User: An arginine sits in a target loop, just ahead of a strand with alternating hydrophobic side chains. How does a nanobody meet this site on a DUF1993 domain-containing protein from Methylophilus?

Target: MHLYDVSIAPLIRNLENLRHILQQGEEYAEQKKVAPEVLLNSRLFVDMYPLIKQVQLVSDMSKGAGARLASLEIPQYADDETSFEMLYARIDKTVEFLMQIQPAQLEGAASKEVVLTIRKVDLTFSGLDYLEKWAMPNVYFHTTTAYNILRHLGVPLGKTDYLGQKR

Starting nanobody: QVQLVESGGGLVQAGGSLRLSCAASGSAISRYAIGWYRQAPGKQRDFLAVIVTEDIINYADSVKGRFTISRDNAKNTAYLQMNSLKVEDTAVYYCAAIDLDFPDFDYWGQGTQVTVSS

Structure prediction before any mutation:
């Protein structure tokens, strides 16, 4: 089993599934004649991030994971999306970045030191620990939260939309 | 929101040990990443340790190997075990609760004084 197959590949697959989930949300808004920004600014509770921010976080954590494991600079994206189309573009840009990463660039990544900074605090992991304990759980957390915001609003999503459907 | 109260500070001789407690109320401590910080007079507040989960813990280099962060979710309390104390460890010690779901919200205790004498 190559580290690529349990990191870059599932990150790309998850982003594509999120894109599909968002497309179902946009279609629902059109069918119900609801302004798309109502869905985009919706949140499960007052102290939780809205849908737009959940998608931005999935993008950030996905590109950050790929870049850190491949020892690349992390691409910087502005957090300025206001539409579903802009979120699709962000996802597509994130997927494009991840698809450029070659499996050979991950040689030794599981054992190397990865430092993640939050709030002036450095968290230090092995690459494998970073992937398993931080990166993938966070990516799925925010993807699932995006799913649940839309499902809560009535979008007719099911588990298969999250797990992946044929493209 | 969570309220934090530190305790366990006091006067200790160099080479000694002390255990600080950070008791939480109003919310479960398990919801937060818990950090310990300290501030000596006239200096900036320094990071010491953070526990996100029992498997995700980090220490500042200045205390690594001497200090141990832990928490007991059943008692709603976090701890900082401080061993091999030095005079330069003299400071007010603060715990903080960091909400990873909403990172702009940090909650701080009042602090507890630790004084290490030679």
């Amino acid at each position: 089993m190559h580290l690529y197959d349990v990191s870059i590949a599932p990150l790309i697959r998850n982003l594509e599934n999120l894109r599909h989930i968002l497309q179902q949300g946009e279609e629902y808004a059109e069918q119900k004649k609801v302004a798309p920004e109502v869905l985009l600014n919706s949140r499960l509770f007052v102290d939780m991030y809205p849908l737009i921010k959940q998608v931005q976080l999935v993008s950030d954590m996905s590109k950050g994971a790929g870049a850190r494991l491949a020892s690349l600079e992390i691409p910087q994206y502005a957090d300025d999306e206001t539409s579903f189309e802009m979120l699709y573009a962000r996802i597509d840009k994130t997927v494009e970045f991840l698809m450029q990463i070659q499996p050979a660039q991950l040689e030794g990544a599981a054992s190397k030191e990865v430092v993640l900074t939050i709030r002036k605090v450095d968290l230090t992991f092995s690459g494998l620990d970073y992937l398993e304990k931080w990166a993938m759980p966070n990516v799925y957390f925010h993807t699932t939260t995006a799913y649940n915001i839309l499902r809560h609003l009535g979008v007719p999503l099911g588990k298969t939309d999250y797990l992946g459907q044929k493209r | 929101q969570v309220q934090l109260v530190e305790s366990g500070g006091g006067l200790v001789q160099a080479g000694g040990s002390l255990r600080l407690s950070c008791a939480a109320s109003g919310s479960a401590i398990s919801r937060y990443a818990i950090g310990w910080y300290r501030q000596a007079p006239g200096k900036q507040r320094d990071f010491l340790a953070v526990i996100v989960t029992e498997d995700i813990i980090n220490y500042a280099d200045s205390v690594k190997g001497r200090f141990t962060i832990s928490r007991d979710n059943a008692k709603n309390t976090a701890y900082l075990q401080m061993n091999s104390l030095k005079v330069e460890d003299t400071a007010v010690y603060y715990c903080a609760a960091i909400d990873l779901d909403f990172p702009d919200f940090d909650y701080w205790g009042q602090g507890t004084q630790v004084t290490v004498s030679s």

Expert: All structures and outcomes here are computed, not measured. Numbering is sequential along each chain. The binder's CDR3 meets that target residue, Arg119, along with Asp47 and Tyr49. CDR2 covers the target's Val121 to Phe125 strand and reaches its helical Lys133.

User: Binder Val50 packs against target Val121, and binder Asp106 salt-bridges target Arg119. How would you describe the impact of Val50Phe+Asp106Trp?

Expert: Negligible, by prediction, so the starting design remains the baseline. Phe50 adds target Leu123, and Trp106 rests against Arg119. Binder Asp104 takes over the salt bridge, perhaps compensating.

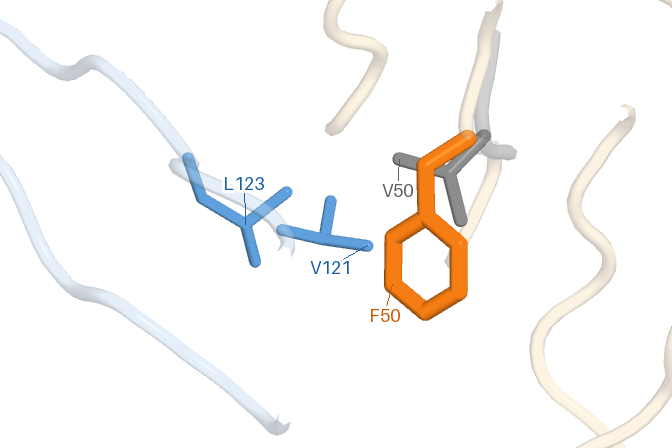
Val50Phe appears with the old side chain gray, the new orange, and target Val121 and Leu123 blue. These views use one predicted model apiece and draw its polar contacts as dashes; the text counts only contacts that most of the models share.

User: Binder Val52 grazes target Leu123 and Trp134, while binder Asp55 contacts target Lys133. With Val52Tyr+Asp55Ser, which way would binding move?

Expert: Sharply downward, the predictions suggest. No reliable pose emerges, so contacts cannot explain it, though tyrosine may be too bulky here.

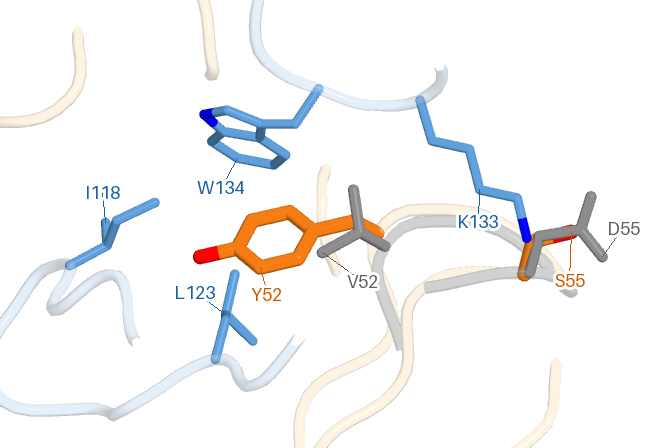
Val52Tyr+Asp55Ser is shown with target Leu123, Lys133 and Trp134.

User: Binder Asn58 touches target Leu123 and hydrogen-bonds Asp122's backbone; binder Asp104 skims target Arg119. Would you expect Asn58Ser+Asp104Arg to help?

Expert: Yes, it is predicted to help, and becomes the baseline. Ser58 bonds to target Thr124's backbone instead. That may outweigh placing Arg104 near the like-charged Arg119 and losing binder Arg31's salt bridge to target Asp47, but neither mutation is isolated.

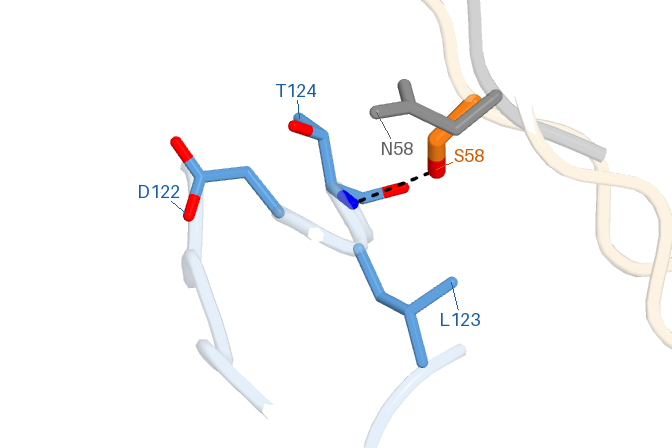
Asn58Ser is shown with target Asp122, Leu123 and Thr124.

User: Binder Asp55 and Phe102 contact target Lys133 and Asp47, respectively. What impact would Asp55Glu+Phe102Tyr have?

Expert: Little is predicted, and the baseline stays. Tyr102 adds target Met48 and Tyr49 while Glu55 nearly loses Lys133, possibly an even trade.

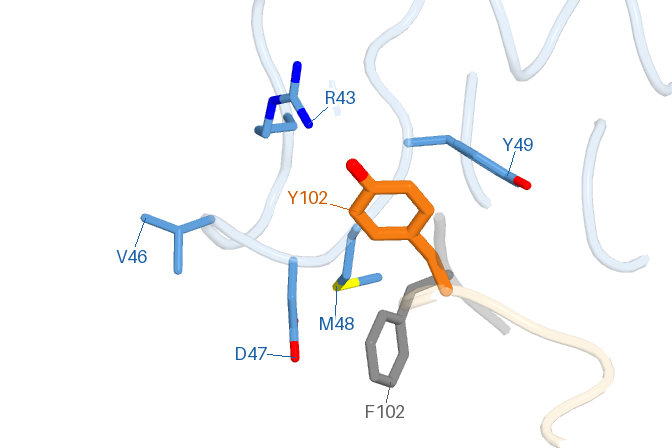
Phe102Tyr is shown with target Asp47, Met48 and Tyr49.

User: Binder Ile56 touches target Phe125 and Lys133; binder Ser58, Phe102 and Arg104 face target Thr124, Asp47 and Arg119. Where would Ile56Leu+Ser58Asp+Phe102Ala+Arg104Thr move binding?

Expert: Downward, by prediction. Leu56 keeps its partners, Asp58 bonds to Thr124, Ala102's backbone bonds to target Tyr49 and Arg119, and Thr104 removes the like charge. These contacts do not explain the decline.

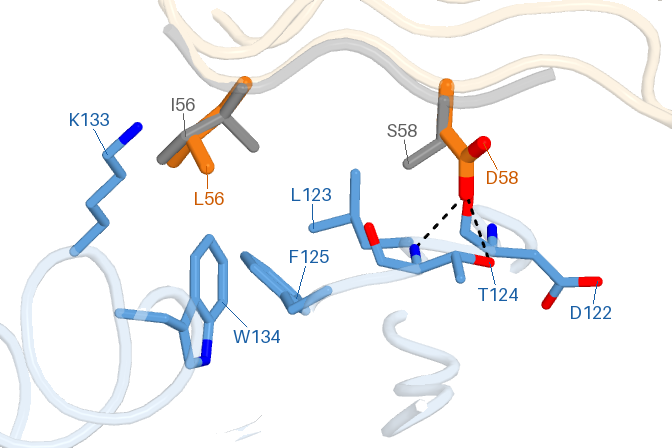
Ile56Leu+Ser58Asp is shown with target Thr124, Phe125 and Lys133.

User: Binder Asp55 still rests on target Lys133, and Phe102 on target Asp47. Should Asp55Thr+Phe102Pro aid engagement?

Expert: Yes, predicted binding improves, making this the baseline. Thr55 forms a backbone hydrogen bond with Lys133, and Pro102 lies against target Tyr49. Proline may steady CDR3 by restricting its backbone, although either mutation could be responsible.

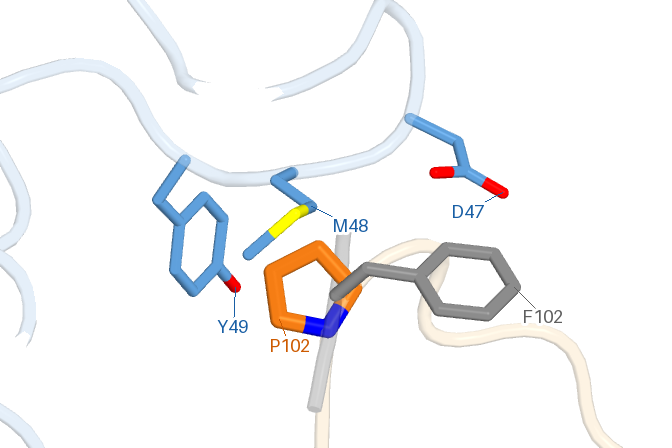
Phe102Pro is shown with target Asp47, Met48 and Tyr49.

User: Binder Ser58, Ile98 and Leu100 contact target Thr124, Val121 and Trp134; binder Asp101 brushes target Phe141 and His142. How would Ser58Gly+Ile98Gly+Leu100Tyr+Asp101Arg affect binding?

Expert: The predicted impact is strongly negative, with no dependable placement. The glycines remove side chains and may loosen both loops.

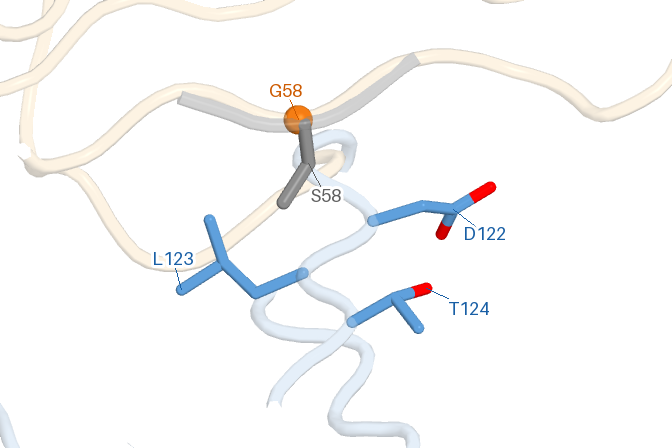
Ser58Gly is laid onto the earlier design's pose beside target Asp122, Leu123 and Thr124.

User: Binder Ile29 lacks steady contact, and Arg104 grazes target Tyr49 and Arg119. If the baseline acquires Ile29Leu+Arg104Gln, where does binding go?

Expert: Probably nowhere; the prediction stays flat, and neither mutation is kept. Leu29 finds no partner. Gln104 hydrogen-bonds Tyr49 and makes a backbone bond with Arg119, apparently too little to matter here.

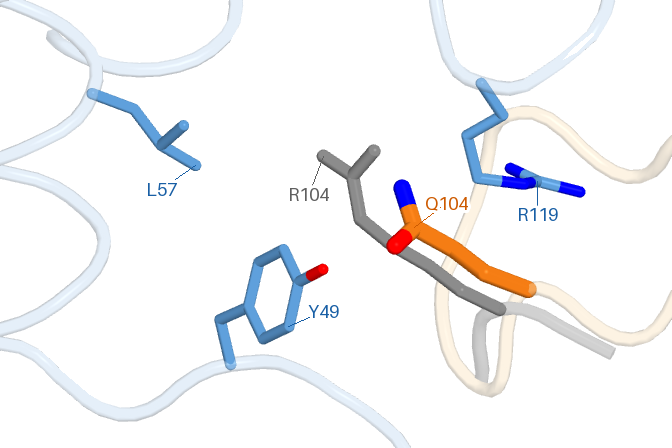
Arg104Gln is shown with target Tyr49, Leu57 and Arg119.

User: Binder Ile56, Ile98, Asp99 and Pro103 meet target Phe125, Val121, Arg119 and Asp47, respectively. Would Ile56Lys+Ile98Val+Asp99Ala+Pro103Arg help?

Expert: No, it is expected to hinder engagement severely. The pose is uncertain, but added positive charge near target Lys133 and Arg119 may be unfavorable.

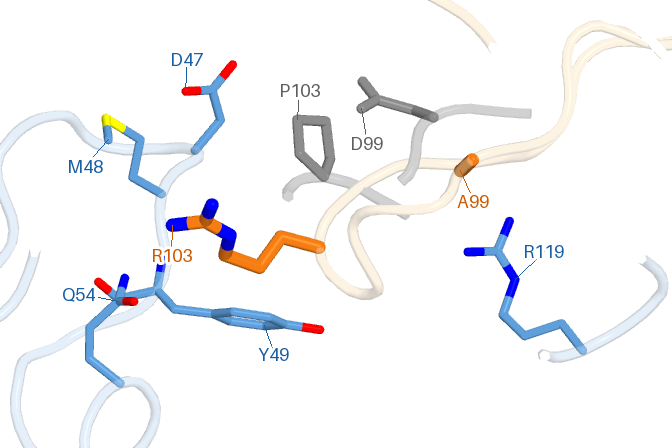
Asp99Ala+Pro103Arg is laid onto the earlier design's pose beside target Asp47, Tyr49 and Arg119.

User: Binder Asp99 has a backbone bond with target Arg119, which binder Arg104 only skims. What is the impact of Asp99Ser+Arg104Gln?

Expert: Negligible in the predictions, so the baseline stands. Both new residues make backbone bonds with Arg119, suggesting that position 99 needs no acid for this.

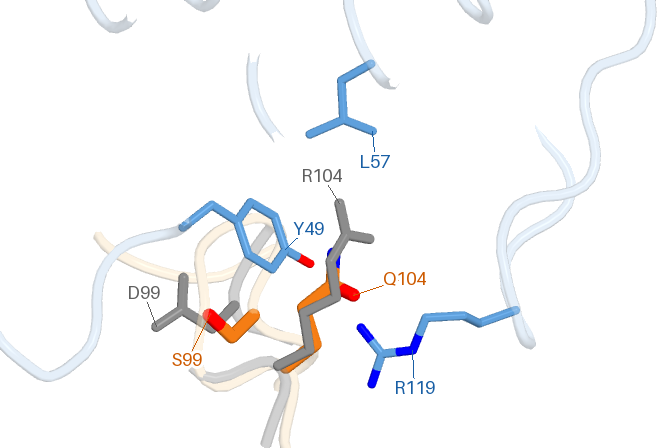
Asp99Ser+Arg104Gln is shown with target Tyr49, Leu57 and Arg119.

User: Binder Tyr32 has no stable partner, and Phe105 hardly reaches target Arg119. Which direction would Tyr32Phe+Phe105Pro take binding?

Expert: Predicted binding stays level, and the baseline is unchanged. Both positions remain peripheral, which may be why.

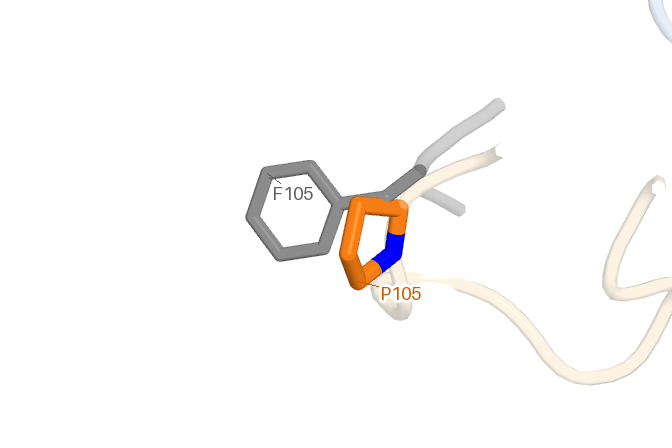
Phe105Pro is shown with no target residue close enough to draw.

User: Binder Ser58, Ile98 and Pro102 contact target Thr124, Val121 and Tyr49, while Phe105 grazes target Arg119. Would you expect Ser58Lys+Ile98Met+Pro102Ala+Phe105Glu to help?

Expert: No, a large loss is predicted. Lys58 drops the Thr124 bond, Met98 and Ala102 make only glancing contacts, and Glu105 makes no steady one. Binder Tyr37 also loses target Lys120, suggesting widespread loosening.

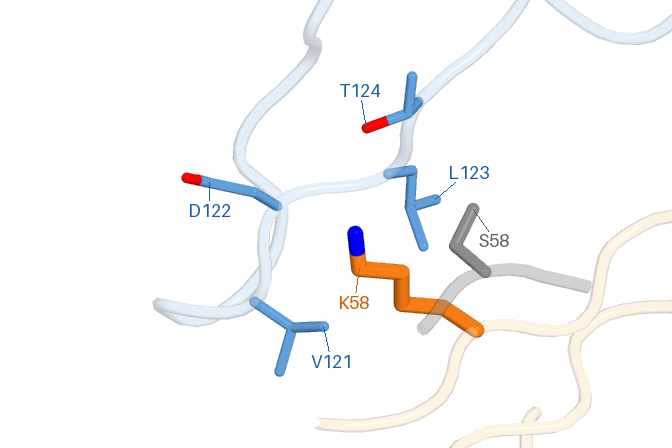
Ser58Lys is shown with target Val121 through Thr124.

User: Binder Tyr32 lacks a partner, Asp99 bonds to target Arg119, and binder Arg104 and Phe105 brush it. How would you describe the impact of Tyr32Phe+Asp99Ser+Arg104Gln+Phe105Pro?

Expert: Positive, by prediction, and this becomes the baseline. Ser99 and Gln104 make backbone bonds with Arg119, and Gln104 also hydrogen-bonds target Asp47. Phe32 and Pro105 stay peripheral. Two pairs that are neutral separately help together, perhaps because proline shapes the loop around glutamine.

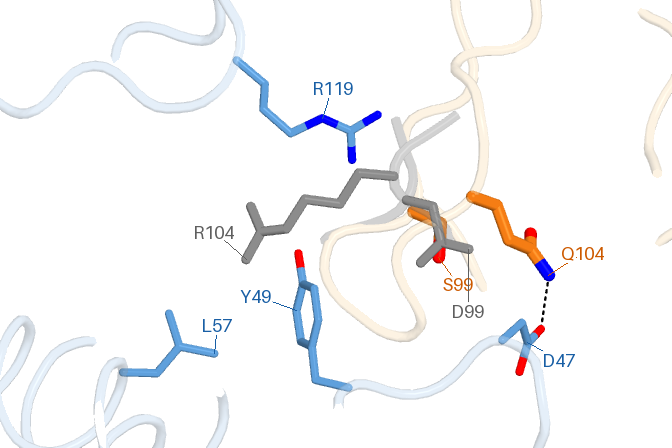
Asp99Ser+Arg104Gln is shown with target Asp47, Tyr49 and Arg119.

User: Binder Pro103 lies against target Tyr49, and Pro105 skims target Arg119. Where would Pro103His+Pro105Gly send binding?

Expert: Downward, the predictions say. His103 spreads over target Asp47, Met48 and Tyr49, but Gly105 has no steady contact and binder Gln104 loses its Arg119 bond. Replacing both prolines may leave CDR3 too flexible.

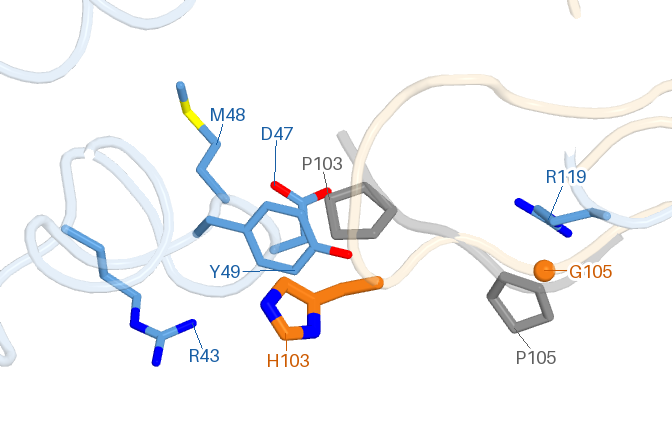
Pro103His+Pro105Gly is shown with target Asp47, Met48, Tyr49 and Arg119.

User: Binder Ile56, Ser58, Pro102 and Asp106 engage target Phe125, Thr124, Asp47 and Arg119, respectively. Should Ile56Ser+Ser58Arg+Pro102Arg+Asp106Lys help?

Expert: No, predicted binding falls steeply, and no convincing pose remains. Plausibly, Ser56 gives up hydrophobic packing while Lys106 turns a salt bridge into repulsion.

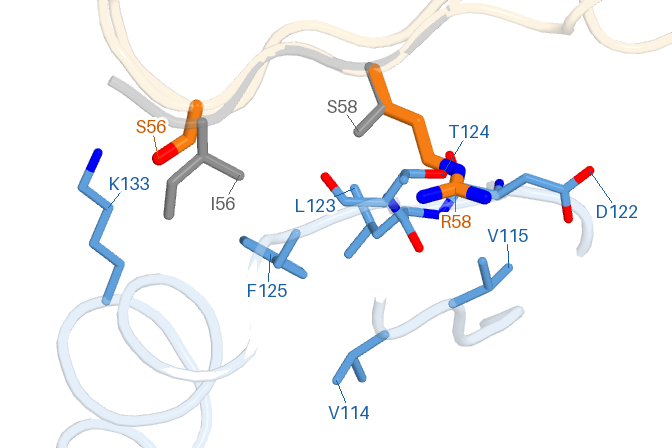
Ile56Ser+Ser58Arg is laid onto the earlier design's pose beside target Thr124, Phe125 and Lys133.

User: Binder Val50 touches target Val121, and Ile56 touches target Phe125 and Lys133. What effect would Val50Leu+Ile56Tyr have?

Expert: A strongly negative one is predicted. Both keep their partners, and Tyr56 adds target Trp134 and a bond to Lys133's backbone. However, binder Ser58's bond shifts to target Asp122, binder Leu100 loses Trp134, and binder Gln104 loses its bond with target Arg119. The extra bulk may displace the nanobody.

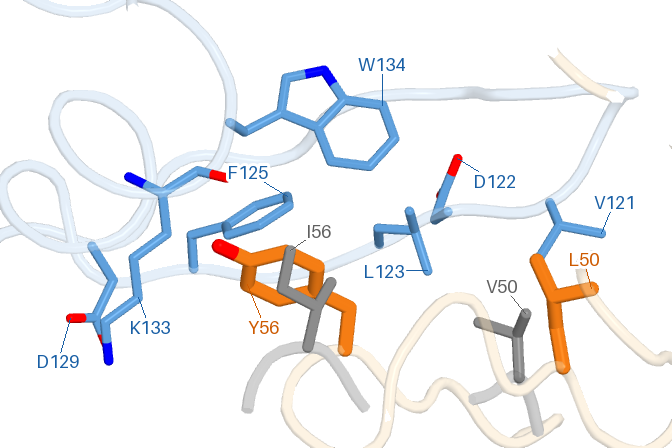
Val50Leu+Ile56Tyr is shown with target Val121, Phe125, Lys133 and Trp134.

User: Binder Ile56, Ser58, Asp101 and Asp106 meet target Phe125, Thr124, Phe141 and Arg119. With Ile56Leu+Ser58Gly+Asp101Gly+Asp106Glu, which way would binding move?

Expert: Far downward, by prediction. Leu56 keeps its contacts, and Glu106 salt-bridges target Arg119 and Lys120. The glycines forfeit the Thr124 bond and Phe141 packing, which probably costs more.

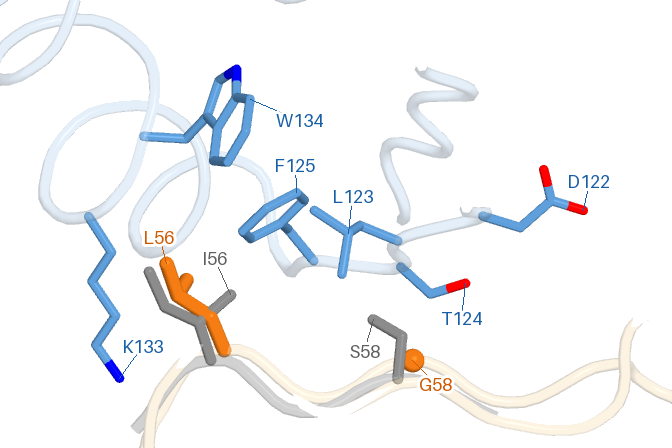
Ile56Leu+Ser58Gly is shown with target Leu123, Thr124, Phe125 and Lys133.

User: Binder Val52 grazes target Leu123, and Asp101 rests on target Phe141. Would Val52Ile+Asp101Ile improve engagement?

Expert: No, it is expected to hinder it greatly. Ile52 packs against target Leu123 and Trp134, but Ile101 leaves Phe141 and binder Gln104 loses its bond with target Arg119. CDR3 may be pushed out of position.

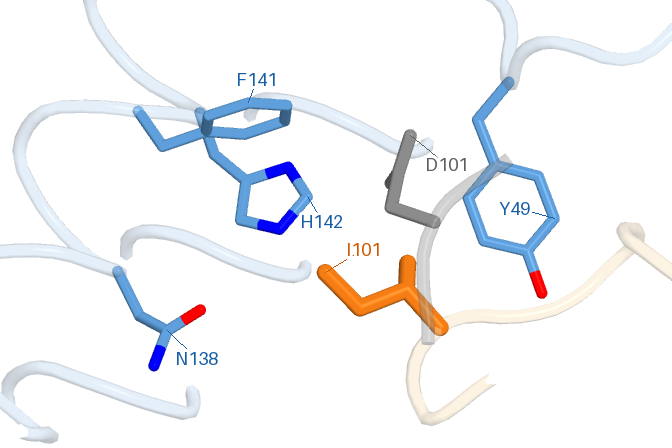
Asp101Ile is shown with target Asn138, Phe141 and His142.

User: Which design comes out best, and what does this target want?

Expert: The best carries Tyr32Phe+Asp55Thr+Asn58Ser+Asp99Ser+Phe102Pro+Asp104Gln+Phe105Pro. It is predicted to bind far better than the start, with a confidently modelled interface.

Final nanobody: QVQLVESGGGLVQAGGSLRLSCAASGSAISRFAIGWYRQAPGKQRDFLAVIVTETIISYADSVKGRFTISRDNAKNTAYLQMNSLKVEDTAVYYCAAISLDPPQPDYWGQGTQVTVSS

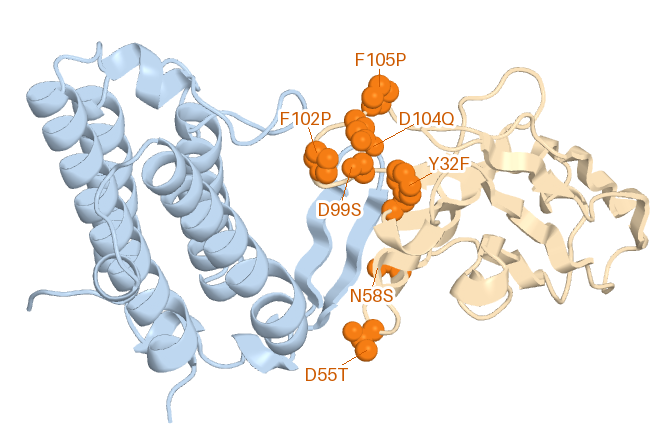
The whole complex shows the target pale blue, the binder pale orange, and side chains differing from the start as orange spheres.

Along the target strand, the predictions favor hydrophobic binder residues: Phe47 and Val50 against target Val121, and Ile56 against target Phe125. Small polar residues accompany them, with binder Ser58 bonding to target Thr124's backbone and Thr55 meeting target Lys133.

In CDR3, they favor surrounding target Arg119 with backbone bonds from binder Ser99 and Gln104 and a salt bridge from Asp106. Binder Leu100 and Asp101 rest on target Trp134 and Phe141, while prolines at 102 and 103 fit target Asp47 and Tyr49.

They disfavor designs with glycine at contact positions, a long basic residue at 58, a larger residue at 52, or a polar or bulky one at 56. Those warnings come from combined mutations, so individual blame is uncertain, and added contacts alone do not ensure better predicted binding.